Side-chain changes in a minibinder against HybE

The target was HybE, a [NiFe]-hydrogenase assembly chaperone from Betaproteobacteria.

Target sequence: MAELLRDDPTGRLESAFTRIWKTRMAGLPFLNERLRVEAVGFRAWEGQWLGALVTPWFVNLVLTPGEGEWVALGAGGERIVTLPAGGFRFVSGHDAQIGEYHACSLFSPAQGFEDHETARAVAAASLEALFDDGNDAKARAAEAPPPAPVSRRDFIRGRFSGPGHVDRG

Starting binder sequence: QMTVFKEFRELIKYLAKRDKKLAKKAEKRLEALLRYARSNGLSPEEVEDKLWEALHRFIFYIMSGNFDIDEQ

Predicted complex (target, then binder):
Amino acid sequence: MAELLRDDPTGRLESAFTRIWKTRMAGLPFLNERLRVEAVGFRAWEGQWLGALVTPWFVNLVLTPGEGEWVALGAGGERIVTLPAGGFRFVSGHDAQIGEYHACSLFSPAQGFEDHETARAVAAASLEALFDDGNDAKARAAEAPPPAPVSRRDFIRGRFSGPGHVDRG
Amino acid sequence: QMTVFKEFRELIKYLAKRDKKLAKKAEKRLEALLRYARSNGLSPEEVEDKLWEALHRFIFYIMSGNFDIDEQ
Repeated sequence: MAELLRDDPTGRLESAFTRIWKTRMAGLPFLNERLRVEAVGFRAWEGQWLGALVTPWFVNLVLTPGEGEWVALGAGGERIVTLPAGGFRFVSGHDAQIGEYHACSLFSPAQGFEDHETARAVAAASLEALFDDGNDAKARAAEAPPPAPVSRRDFIRGRFSGPGHVDRG
Repeated sequence: QMTVFKEFRELIKYLAKRDKKLAKKAEKRLEALLRYARSNGLSPEEVEDKLWEALHRFIFYIMSGNFDIDEQ
């Protein structure tokens, strides 16, 4: 059943995370009930599948196995994944229907989204932003030193927050 | 007052009703983080970032089903 883990994960992620929602996450105080589970923009990337996953409790980037090599991390494992926008910390998760997957939090909790369509649009835009290296950045990344890791919060603020900027409320 | 700190405490309260072992682990993690932050003079922003990282890890732990979910 290697194929269980290697094709487009969209349907499997949506099914598994809807089950997780109903069986494990329901009742948590920070759920945003205006959201539902949706996998957004999954594409093949470096022998893996990369996309965004919207749920009532987070908006995450997700990597799953594809046709290439997969870096198995095990429970609690982490890795820095280098994307054109910078280095991103991914944490290993597991589910029987998905297998091992790696996820990077973009918005956790997802309480700030007024509706699902807004969360989906932000997820799609965030995913595009990972590959928007400003015309030259992709060509330059091949010759430049590796980018420094990008914190989840800095990426989510997305736009050039100055030093000392703090979410006030 | 930090919103994420409030969310972390709410998570701990929720877990205490469902998985006392995990709730205690979360309390210890929060206490250790705050102690570390005081000892090292972390800025409010640095503390907030670390709290979000810890919260995300507990969310992942809950999703994995690695704890007893019901203690009703």

None of these binders was made or tested, so every structure and outcome is a computed prediction.

The first mutant combined L11M in the binder's helix 1 with I59G and I62L in helix 3. I59 had rested against target F30, while L11 had grazed target L28 and F30, and I62 target R24. It ranked worse than its parent, the best design so far, and was dropped. No reliable bound arrangement was predicted. Glycine removes a hydrophobic side chain and weakens helices, making I59G a plausible but unproven cause.

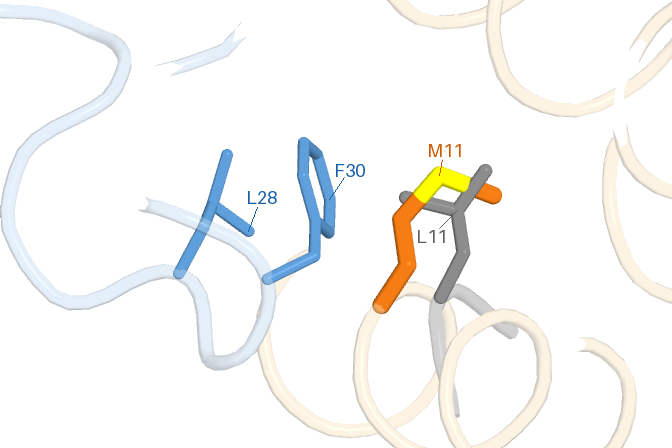
L11M is shown near target L28 and F30, with the old side chain gray, the new one orange and target residues blue. These views use one predicted model apiece and draw its polar contacts as dashes; the description keeps to bonds found in a majority of the models.

The next mutant paired Q1M, at a terminus without lasting target contact, with W52Y in helix 3, where tryptophan had lain against target S108, P109 and R152. Its rank was essentially unchanged. Y52 lost P109 but hydrogen-bonded to target S105 and the S108 backbone, perhaps an even trade of packing for polar contacts.

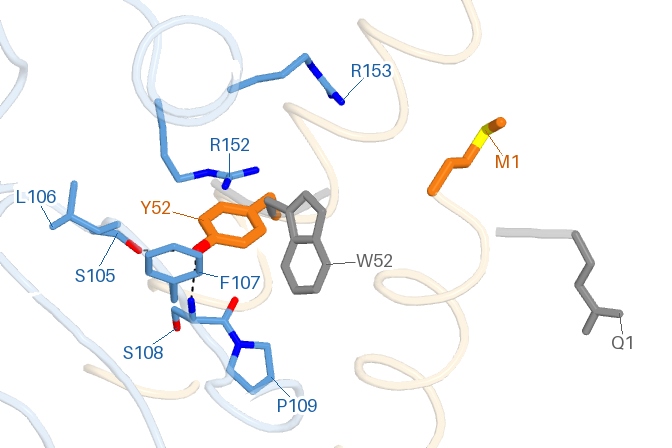
The W52Y and Q1M mutant is shown around target S105, S108, P109 and R152.

E7R replaced a helix 1 glutamate that had only brushed target F30 and Q111. The mutant ranked level with the parent. R7 leaned on Q111, and the tolerated reversal suggested that charge mattered little here.

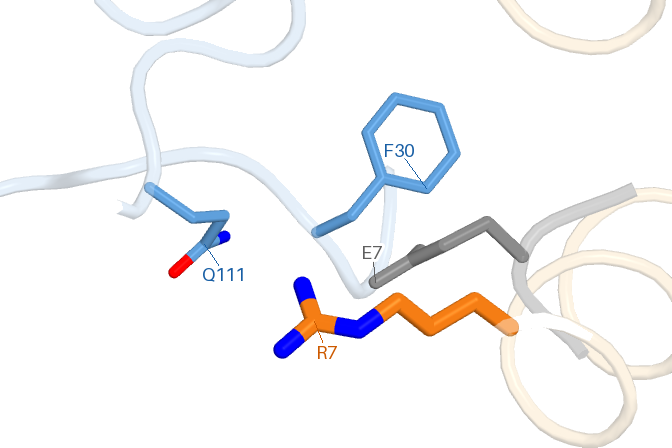
E7R is shown beside target F30 and Q111.

E53D shortened a helix 3 side chain that had no steady partner on the target. Again the ranking hardly moved. D53 formed salt bridges with target R89 and R153, but such pairs may barely repay the cost of shedding water.

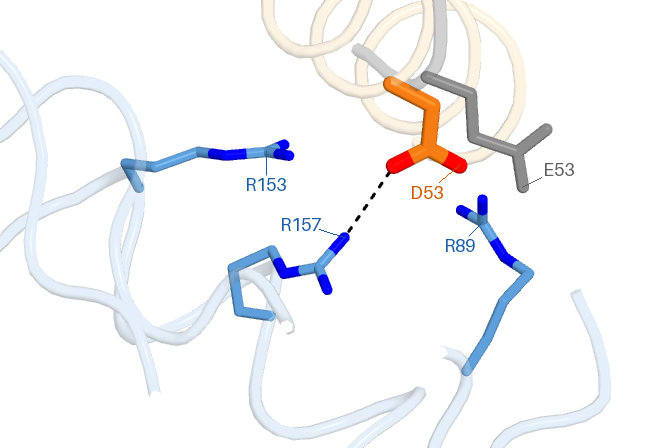
E53D is shown with target R89, R153 and R157.

Y14N and I62F came together. In helix 1, Y14 had hydrogen-bonded to the target's A26 backbone and covered G27 and L28, while I62 had skimmed target R24. The pair ranked about the same as the parent. N14 kept only L28, whereas F62 reached target R24, M25 and L28, and binder R18 bonded to the backbone of target R24 and A26. Gains and losses may have cancelled.

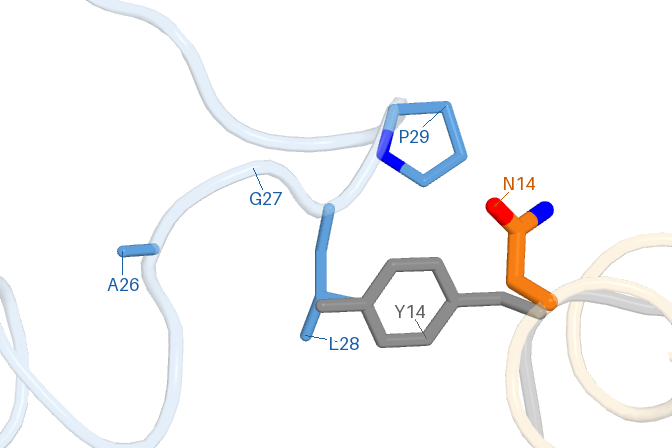
Y14N is shown along the target loop from A26 to P29.

E7F put an aromatic ring where glutamate had lightly touched target F30 and Q111. It ranked neither better nor worse, and the starting design remained the parent. F7 packed against target F30, P109 and Q111, so added contact alone was apparently not enough.

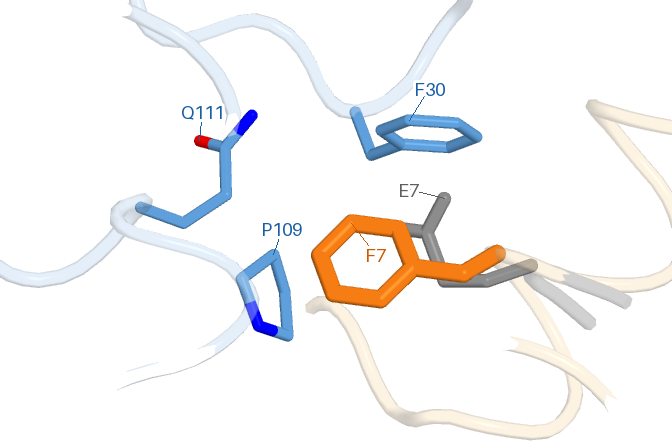
E7F is shown with target F30, P109 and Q111.

Another mutant carried E7D, L11R and H56N. E7 and L11 had made glancing contacts around target F30, and H56 in helix 3 had rested on target S105. This combination ranked worse. Its placement on the target was too uncertain to give contacts. A charged arginine beside the target's hydrophobic L28 and F30 may have been costly, though no change was isolated.

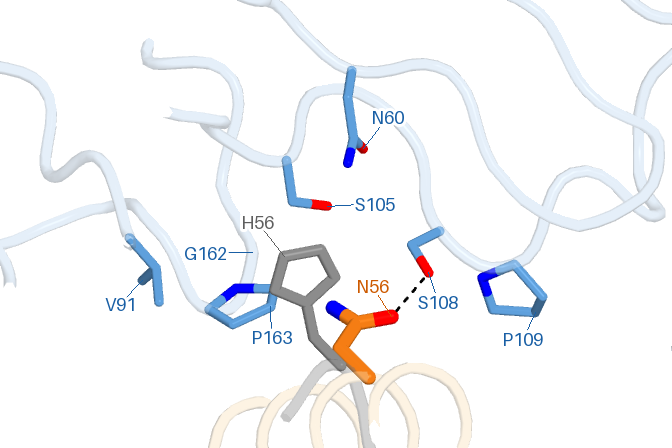
H56N is shown near target N60, V91, S105 and S108.

Y14F was then combined with W52Y and E53D. Y14 had contacted target A26 to L28, W52 had met target S108, P109 and R152, and E53 had lacked a stable contact. The mutant ranked better and became the parent. F14 retained G27 and L28 without the hydrogen bond, Y52 bonded to target S105, D53 had no steady partner, and binder E7 reached target P109. Phenylalanine plausibly suited the nonpolar loop, but although the other changes had been neutral earlier, they could have contributed in combination.

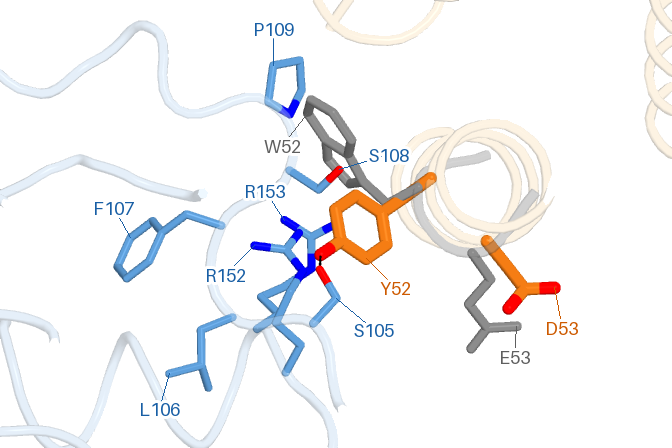
W52Y and E53D are shown with target S105, S108, R152 and R153.

E10Q and I59M altered a helix 1 residue lying on target P29 and a helix 3 residue lying on target F30. Both were carried forward, because the mutant ranked better. Q10 now touched F30 as well as P29, and M59 spanned target F30 and W57. A neutral amide and a longer, flexible hydrophobic chain probably fitted this ring-rich surface, though their shares could not be separated.

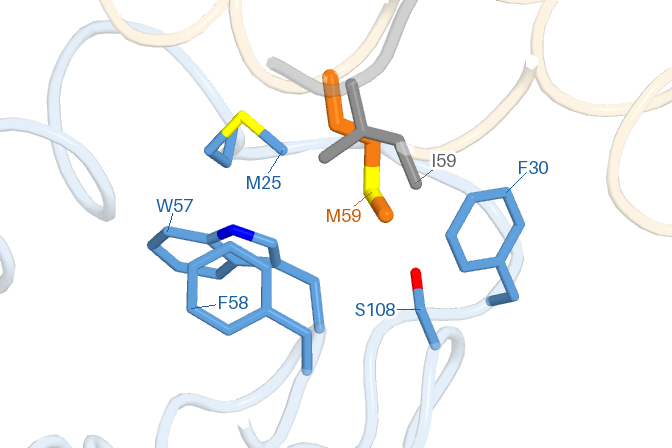
I59M is shown among target M25, F30, W57 and F58.

S64Y enlarged a helix 3 serine that had scarcely reached target R24 and H94. The result ranked worse. Y64 met target I20, H94 and D95 and hydrogen-bonded to Y101, but binder F60 lost target S92 and A103, and binder I62 lost target R24. The ring seemingly made its contacts at its neighbors' expense.

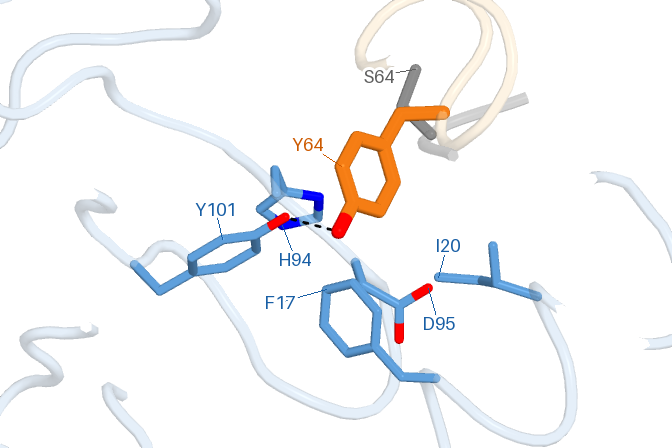
S64Y is shown with target I20, H94, D95 and Y101.

Q10V came with G65E, in the loop after helix 3. Q10 had lain against target P29 and F30, and G65 had grazed target R24. This mutant ranked worse than the parent. V10 kept both contacts, but E65 brushed target D95, and binder I62 and M63 lost their hold on target R24. Charge repulsion or the loss of glycine's flexibility may have disturbed the helix end.

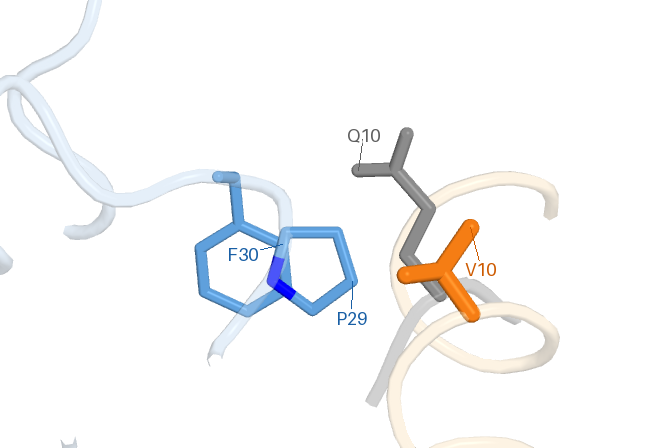
Q10V is shown beside target P29 and F30.

D53L swapped an aspartate in faint contact with target R89 for a hydrophobic residue. A worse ranking followed. The binder shifted, L53 only skimmed target H165, and binder E45 and Y52 lost target R153 and R152, respectively. This arginine-rich neighborhood probably suited an acid better.

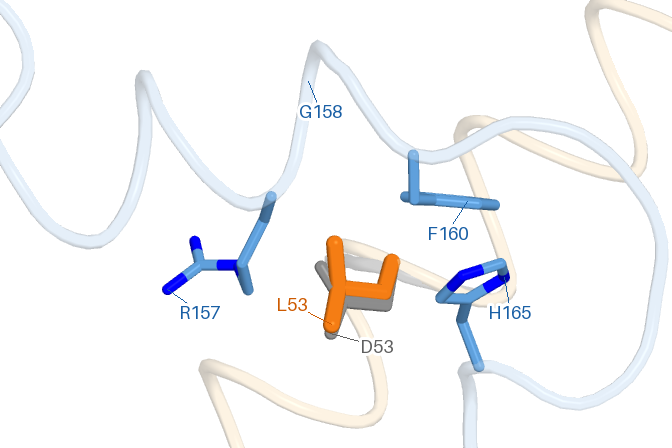
D53L is shown near target R157, F160 and H165, with the old binder overlaid on the new pose.

S64E put an acid in place of the serine at the fringe of target R24 and H94. It ranked better and was kept. E64 hydrogen-bonded to the H94 backbone, while binder L11 gained target F30 and binder M59 gained target P109. Glutamate likely offered an acceptor with more reach than serine and less bulk than tyrosine.

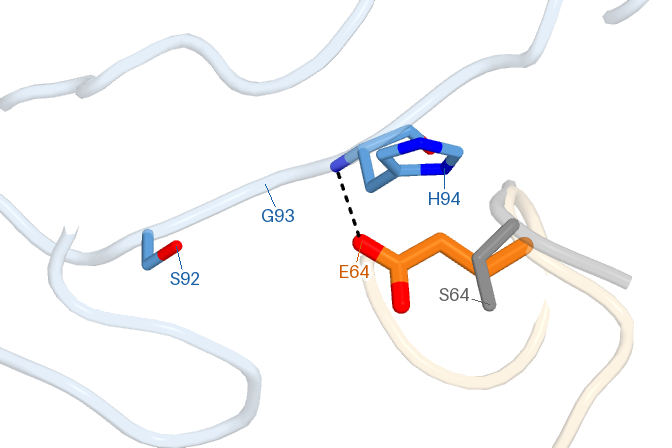
S64E is shown with target S92, G93 and H94.

I62L and E64K changed the residue resting on target M25 and the one bonded to target H94. The mutant ranked far worse. L62 kept M25, but K64 lost the hydrogen bond, and binder L11, R18 and M59 lost contacts too. Lysine's side chain cannot accept a hydrogen bond, which made E64K the likelier cause without clearing I62L.

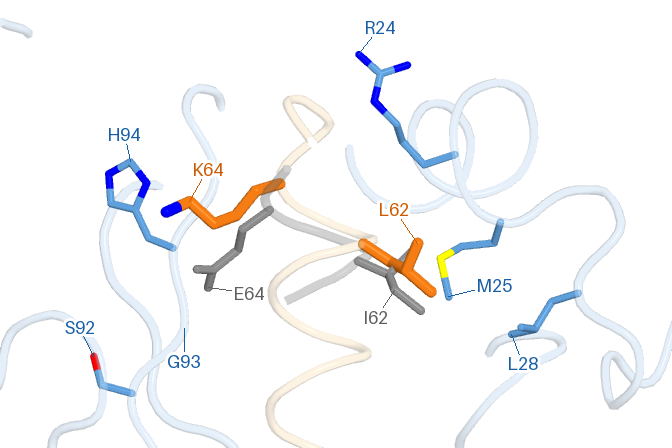
E64K and I62L are shown with target R24, M25, G93 and H94.

E7Y replaced a glutamate that by then sat against target F30 and P109. Ranking better, this mutant replaced the parent. Y7 added target Q111, and binder H56 bonded to target S108. Binder Y52 exchanged target R152 for P109, and binder R18 lost its bond to target A26. Phenylalanine had reached the same residues as Y7 without benefit, so the hydroxyl or the intervening changes may have made the difference.

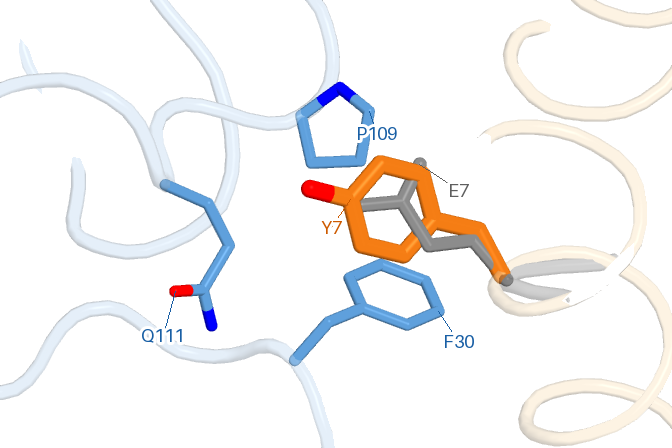
E7Y is shown with target F30, P109 and Q111.

That mutant was the best design overall, carrying E7Y, E10Q, Y14F, W52Y, E53D, I59M and S64E. It ranked far better than the start, and its interface was predicted with confidence.

Final binder sequence: QMTVFKYFRQLIKFLAKRDKKLAKKAEKRLEALLRYARSNGLSPEEVEDKLYDALHRFMFYIMEGNFDIDEQ

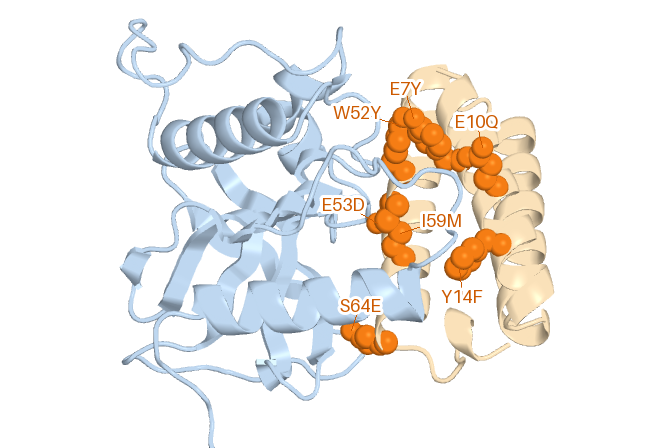
The final complex is shown with the target pale blue, the binder pale orange and side chains that differ from the start as orange spheres.

The predictions favored a largely hydrophobic interface centered on binder helix 3. M63 nestled among target F17, I20, M25, W57 and F58, F60 covered target V91, G93, Y101 and A103, and R57 paired with target E78, although none of these binder positions was varied. Nearby, M59 bridged target F30 and W57, I62 met target R24 and M25, and Y52 and H56 offered polar rings to the region around target S108. On helix 1, the preferred set was aromatic Y7 and F14, neutral Q10 and hydrophobic L11, together covering target G27 to F30 and P109.

The predictions also favored acids at binder position 53, near target R89, and position 64, within reach of the target's H94 backbone. They disfavored leucine at 53 and tyrosine at 64. Lysine at 64, glycine at 59, arginine at 11 and glutamate at 65 also looked worth avoiding, though each was seen only alongside other changes.